Fitting a helical minibinder to a DUF3617 domain

A binding site built from beta strands and loops poses an awkward chemical problem when its greasy and charged side chains sit side by side. A binder has to cover the leucines, isoleucines and methionines while accommodating the lysines, arginines and glutamates around them. The target here, a DUF3617 domain-containing protein from Pseudorhodoplanes sp., offered such a surface to a 75-residue helical minibinder. All structures and binding effects described here were predicted by computer, and none was measured at the bench.

The target sequence: MRSVLRFSLVLLPLIAAYPASAQSLEAGRWRVMTTTLSEAHKPPMVATRCLTAEDVADLGKTFGPQSTTENLECRRTEFSQNSEGMTWRLQCRGQIDVDVSAEFIFSSPVRYSALVKTRATMLDRIVQDNMVSISAERIGECRPD

The starting binder: MTKEEKVKKLASYALENLSKLSEELKEVAAEILKRLLEGKYTEEQLKGYMDFFKIIAKKGRRKEIEKIFEELLKQ

Computed backbone of the complex, before any changes:
Amino acid sequence: MRSVLRFSLVLLPLIAAYPASAQSLEAGRWRVMTTTLSEAHKPPMVATRCLTAEDVADLGKTFGPQSTTENLECRRTEFSQNSEGMTWRLQCRGQIDVDVSAEFIFSSPVRYSALVKTRATMLDRIVQDNMVSISAERIGECRPD
Amino acid sequence: MTKEEKVKKLASYALENLSKLSEELKEVAAEILKRLLEGKYTEEQLKGYMDFFKIIAKKGRRKEIEKIFEELLKQ
């Protein structure tokens, strides 16, 4: 008789598996500014990006770790996402070892920020080490194509 | 608040989260505070510095950090 109650308790964790991504960014045209913090003399870079409805539907995919290097084996070692933000870490091994970490704050539907750190090492020596902040703000609609 | 008081508050907010700060984060924070004191920044750089402090400080400090940087932008 007690085993039936334990089946009921197992079902309760399924409610907790509901994704907590209540955060939303508006689709549209975004101004994205990147500030190189590790090299204070470099001016910030500004670009625009169109976020589609598909892009904002899955922020983990849109802002998650992305590896374009085919000569490296990459593994996502950390990931968390909630309504306030997202963090992740990507570790790649190969000719160069690369460690990337990111923390995002989704401040409002029209503003987000991030801190991204990249370290590359070769033969136990640091060959690249940078830290950037990203400041983004929605500025309008995407241009029709 | 004076510029020195603003910088001191930002430093204190980073220190509240010190156990989570890597050496690299501490070095970046110190350089930004120095640049704030010396006036060595553009308006665009201030936005990047603000977002850095919002991320490294405790979540409860984010609105106060925004207010401090809004005041710096007006100076």
């Amino acid at each position: 008789m007690r085993s039936v109650l334990r089946f009921s308790l197992v079902l309760l964790p399924l409610i907790a598996a509901y994704p907590a991504s209540a955060q939303s960014l508006e689709a549209g045209r975004w101004r994205v500014m990147t500030t190189t913090l590790s090299e204070a003399h470099k001016p910030p870079m500004v670009a625009t990006r169109c976020l589609t409805a598909e892009d904002v539907a899955d922020l983990g995919k849109t802002f998650g770790p992305q590896s374009t290097t085919e000569n490296l084996e990459c593994r996502r070692t950390e990931f968390s996402q909630n309504s306030e933000g997202m963090t992740w870490r990507l570790q790649c091994r190969g000719q160069i070892d690369v460690d990337v970490s990111a923390e995002f704050i989704f401040s409002s539907p029209v503003r987000y920020s991030a801190l991204v750190k990249t370290r590359a090492t070769m033969l136990d020596r640091i060959v690249q080490d940078n830290m950037v902040s990203i400041s983004a703000e929605r500025i309008g609609e995407c241009r029709p194509d | 608040m004076t510029k020195e008081e603003k910088v001191k508050k930002l430093a204190s907010y980073a220190l509240e989260n010190l156990s989570k700060l890597s050496e690299e984060l501490k070095e970046v924070a110190a350089e930004i505070l120095k640049r704030l004191l010396e006036g060595k920044y553009t308006e665009e750089q201030l936005k990047g510095y603000m977002d850095f402090f919002k991320i490294i400080a405790k979540k409860g400090r984010r609105k106060e950090i925004e207010k401090i940087f809004e005041e710096l932008l007006k100076q």

Each mutant was made from the current lead, initially the starting binder, and compared with it.

R35E, in the binder's second helix, was predicted to improve binding. The arginine had rested against target A40, whereas the glutamate lay against H41 in a target loop. Binder K40 also reached H41, while binder Q45 lost a hydrogen bond to the backbone of target A40. A better fit to this loop may have outweighed the lost bond. The mutant became the current lead.

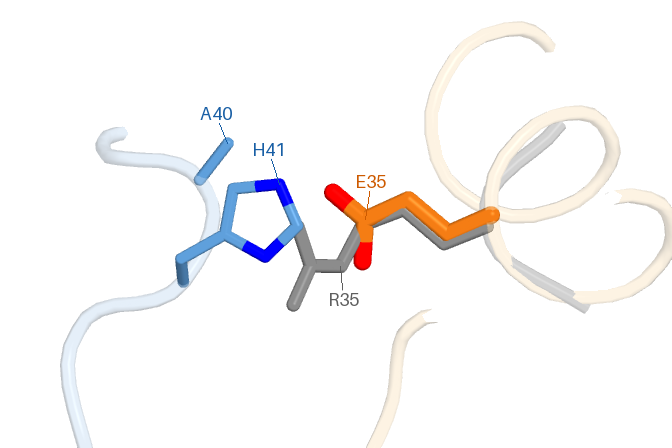
R35E beside target A40 and H41, with the old side chain in gray, the new one in orange and target residues in blue. Only one of the repeated predictions is pictured each time, with dashes for its possible hydrogen bonds; only those that persist from model to model count as bonds in the text.

E24H, in the same helix, was predicted to bind far more weakly. The glutamate had formed salt bridges with target K117 and R119, despite lying near the negative D129. The mutant could not be placed reliably on the target, probably because a mostly neutral histidine cannot replace that attraction.

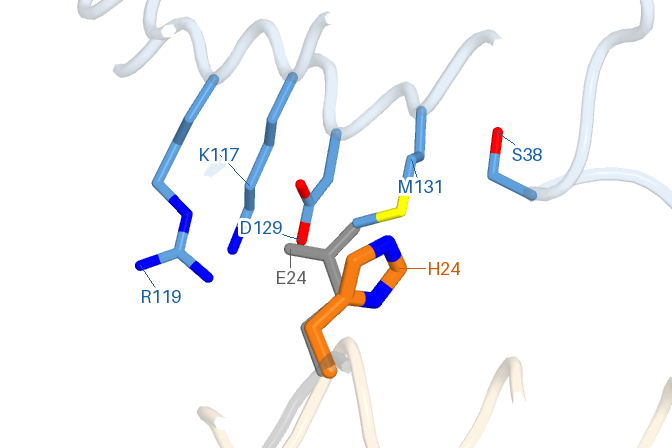
E24H with target K117, R119, D129 and M131.

With G48N, in the third helix, predicted affinity was much lower. The glycine's backbone had hydrogen-bonded to target S133, and no dependable binding arrangement emerged with asparagine. Glycine lets a helix approach a strand very closely, so the added side chain may have lacked room.

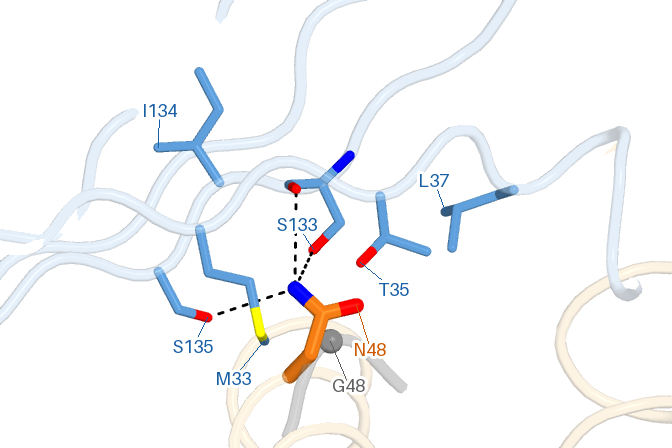
G48N among target M33, T35, L37, S133 and S135.

I55L was predicted to impair binding severely. This third-helix isoleucine had nestled among target E103, I105, A114 and L115, and the leucine version found no convincing position on the target. The two residues are isomers that branch at different carbons, which suggests that the spot demanded a particular shape as well as hydrophobicity.

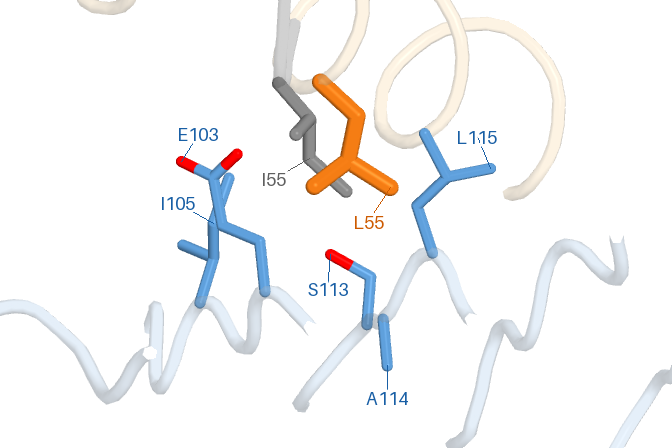
I55L with target E103, I105, A114 and L115.

The L73A mutant was predicted to bind more tightly. Neither residue at this position, late in the fourth helix, touched the target consistently. Elsewhere, binder K54 no longer sat close to the similarly charged target R111. That could have eased repulsion, but the contacts did not explain how such a remote substitution would cause it. L73A joined R35E in the current lead.

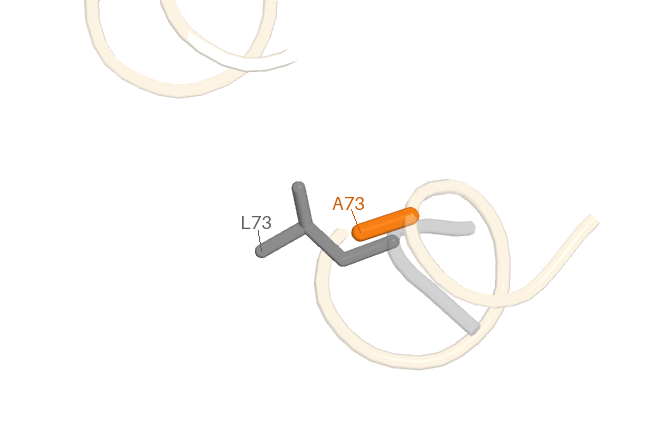
L73A, with no target residue near enough to be drawn.

Predicted affinity was lower for R62Y, also in the fourth helix. The tyrosine lay against target I105 just as the arginine had, but binder E24 stopped nestling against target K117. The rigid ring may have seated the binder a little differently from the flexible arginine.

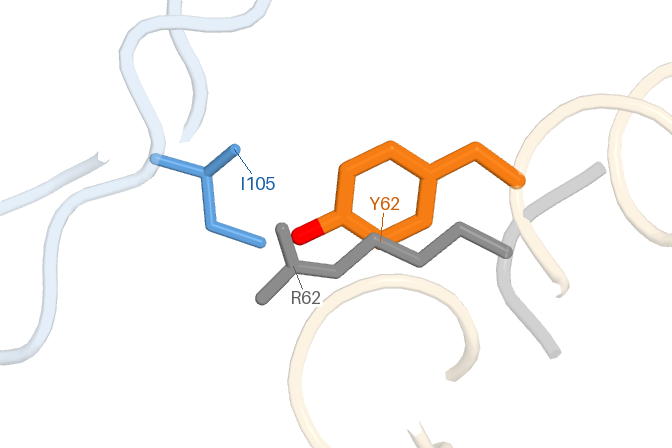
R62Y next to target I105.

I56L, in the third helix, was predicted to weaken binding greatly. The isoleucine had only grazed target L115, yet the mutant's placement became uncertain. So faint a contact hardly explains the result, and the isoleucine may instead have supported the binder's own packing.

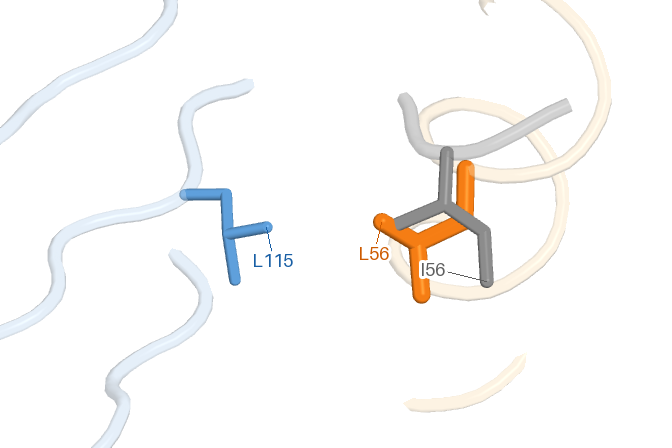
I56L near target L115.

G48I gave a much lower predicted affinity. The isoleucine touched target M33, T35 and P44, and binder K54 gained a hydrogen bond to target S107. However, the backbone bond to target S133 disappeared, and binder E24, V28 and Q45 lost their packing against target K117, M131 and P44, respectively. Taken with the asparagine result, this suggested that bulk here pushed the helix out of place, even when it made contacts of its own.

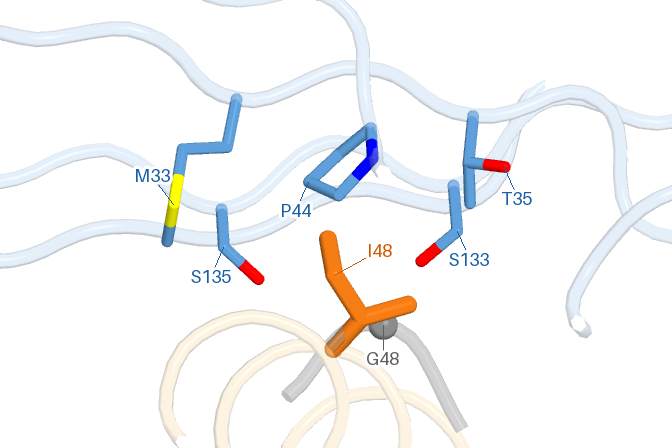
G48I with target M33, T35, P44, S133 and S135.

K59H, in the fourth helix, was predicted to bind far more weakly. The lysine had lain against E84 in a target loop and formed a salt bridge with it. Histidine stayed in contact but offered a hydrogen bond in place of the bridge, apparently a poor substitute for a full positive charge.

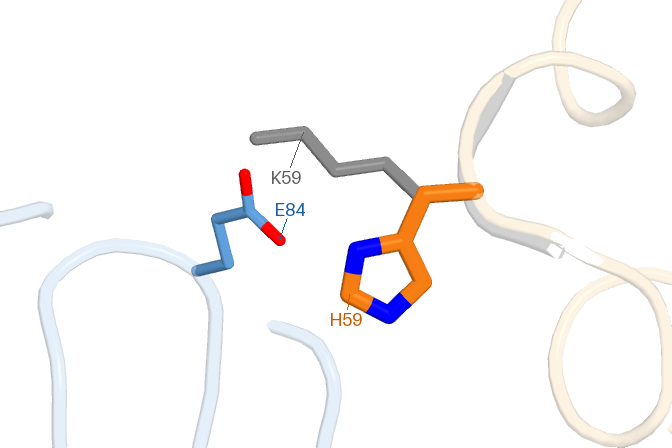
K59H beside target E84.

L25F, in the second helix, was predicted to impair binding sharply. The leucine had touched target M131, and the phenylalanine reached both M131 and L115. Binder F52 also gained contact with M131, but binder K20 lost a salt bridge to target E103. The extra hydrophobic contact may not have paid for leaving that glutamate without its partner.

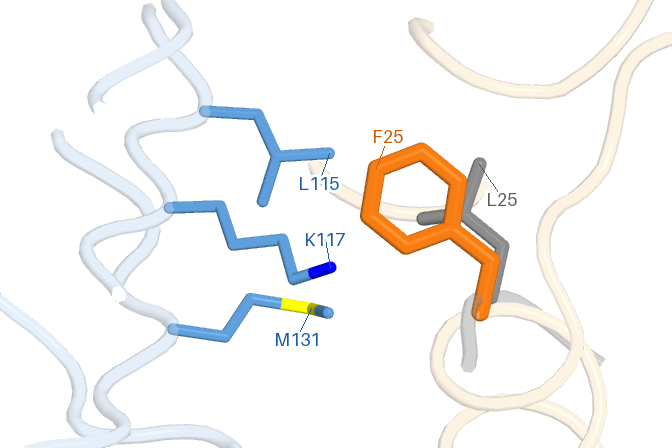
L25F with target L115, K117 and M131.

For F52D, predicted affinity was far lower. The phenylalanine, in the third helix, had covered target L37 and L115, and the aspartate mutant had no credible bound arrangement. A small charged group would both leave these leucines poorly covered and be costly to strip of water.

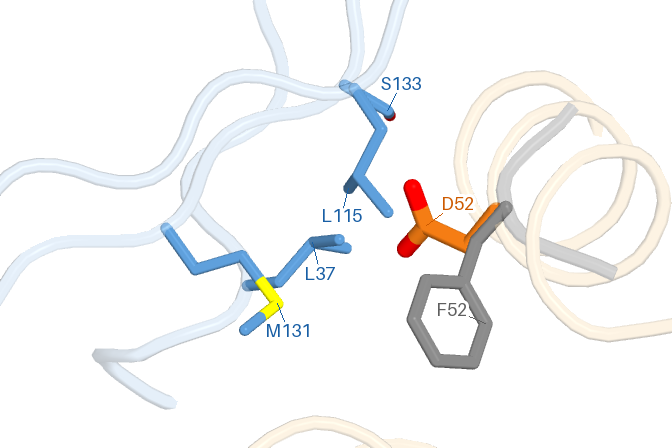
F52D overlaid on the earlier design's pose, with target L37, L115, M131 and S133.

E35D was predicted to bind more weakly. In the current lead, the glutamate only brushed target A40, and the aspartate made no lasting contact with the target. Since the charge was unchanged, shorter reach or aspartate's poorer fit to helices was the likelier cause.

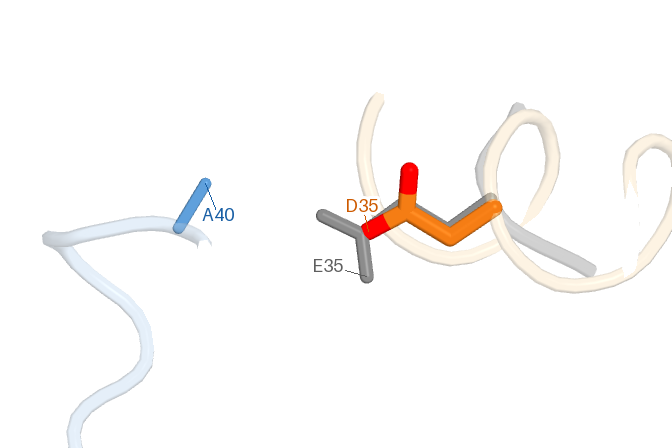
E35D near target A40.

R62I was predicted to impair binding badly. The arginine had leaned on target I105, and with isoleucine the complex could not be modelled with confidence. A hydrophobic neighbor might seem to invite a hydrophobic partner, but both this and the tyrosine result suggested that arginine's long, flexible chain or its charge mattered.

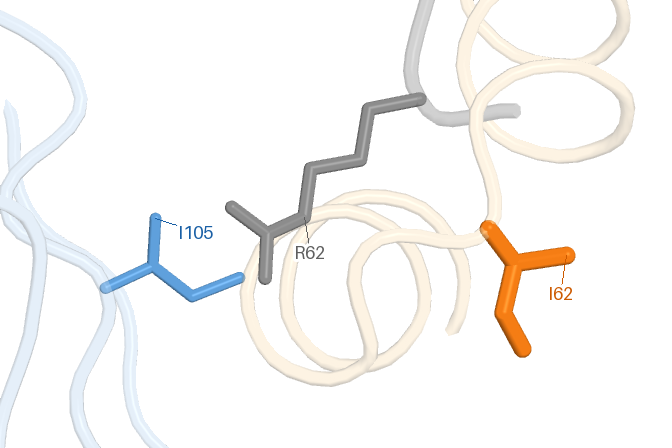
R62I overlaid on the earlier design's pose, with target I105.

The F52W mutant had a much lower predicted affinity. Tryptophan kept the aromatic character of the ring that had covered target L37 and L115, but no reliable complex emerged. It was probably too large, which, together with the aspartate result, pointed to a need for both the right size and the right chemistry.

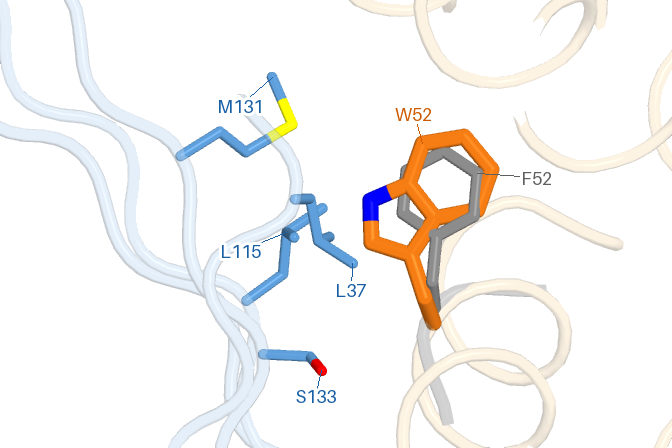
F52W overlaid on the earlier design's pose, with target L37, L115, M131 and S133.

K20Y, in the first helix, was predicted to bind much more weakly. The lysine had formed a salt bridge with target E103, and the tyrosine mutant lacked a well-defined position on the target. As with L25F, the loss of a positive partner for E103 was a plausible cause.

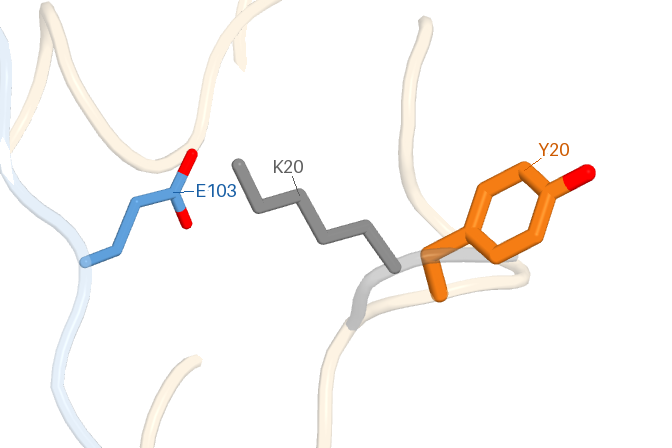
K20Y beside target E103.

With L25K, predicted affinity was higher. The lysine kept the leucine's contact with target M131 and formed a salt bridge to target E103, taking over from binder K20. Binder V28 and E44 lost contact with target M131 and P44, respectively, and binder K54 again lay near target R111. Lysine's hydrocarbon stem and charged tip apparently served both the methionine and the glutamate, which phenylalanine could not do. L25K was added to the current lead.

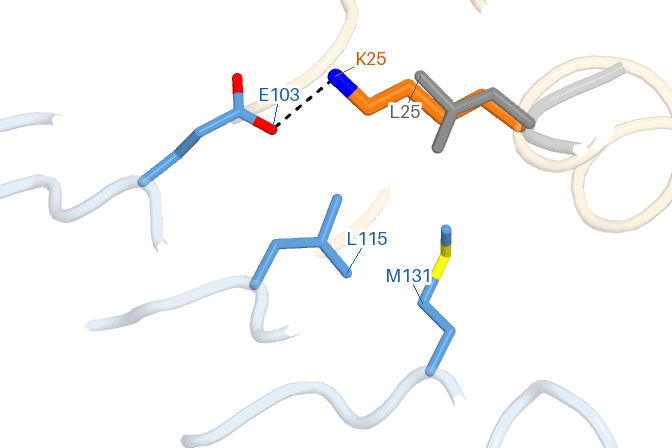
L25K with target E103, L115 and M131.

K6L left predicted affinity essentially unchanged. Neither side chain at this first-helix position engaged the target in a sustained way. Binder K47 was no longer close to the positive target R31, but this brought no clear benefit, and the substitution was not kept.

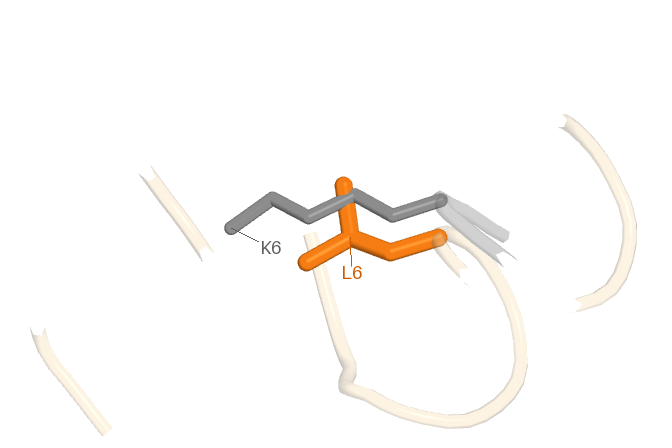
K6L, with no target residue near enough to be drawn.

The best design overall carried L25K+R35E+L73A. It was predicted to bind far more tightly than the starting binder, and its interface was modelled with confidence.

Its sequence: MTKEEKVKKLASYALENLSKLSEEKKEVAAEILKELLEGKYTEEQLKGYMDFFKIIAKKGRRKEIEKIFEELAKQ

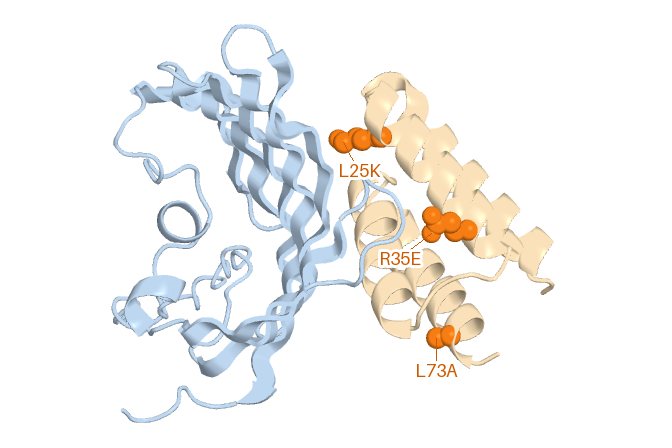
The whole final complex, with the target in pale blue, the binder in pale orange and the side chains that differ from the start as orange spheres.

For this target, the predictions favored a closely fitted third helix across the strands. That meant glycine at binder position 48 for the backbone bond to target S133, phenylalanine at 52 over target L37 and L115, and isoleucine at 55 against target E103, I105, A114 and L115, with another isoleucine next door at 56. Binder V28 and Y49 also covered target L37, and binder D51 paired with target R111 and S135, though these positions were not varied.

Around this center, the predictions favored long, charged side chains: glutamate at binder position 24 for target K117, lysine at 25 for target E103 and M131, lysine at 59 for target E84, and arginine at 62 along target I105. Lysine at 20 was preferred to tyrosine while it partnered target E103. Glutamate at 35 and alanine at 73 were also favored, for less certain reasons. The changes to avoid, by these predictions, were adding bulk at 48, resizing the ring at 52, treating leucine as interchangeable with isoleucine at 55 or 56, and trading a salt bridge for a hydrogen bond or extra hydrophobic contact.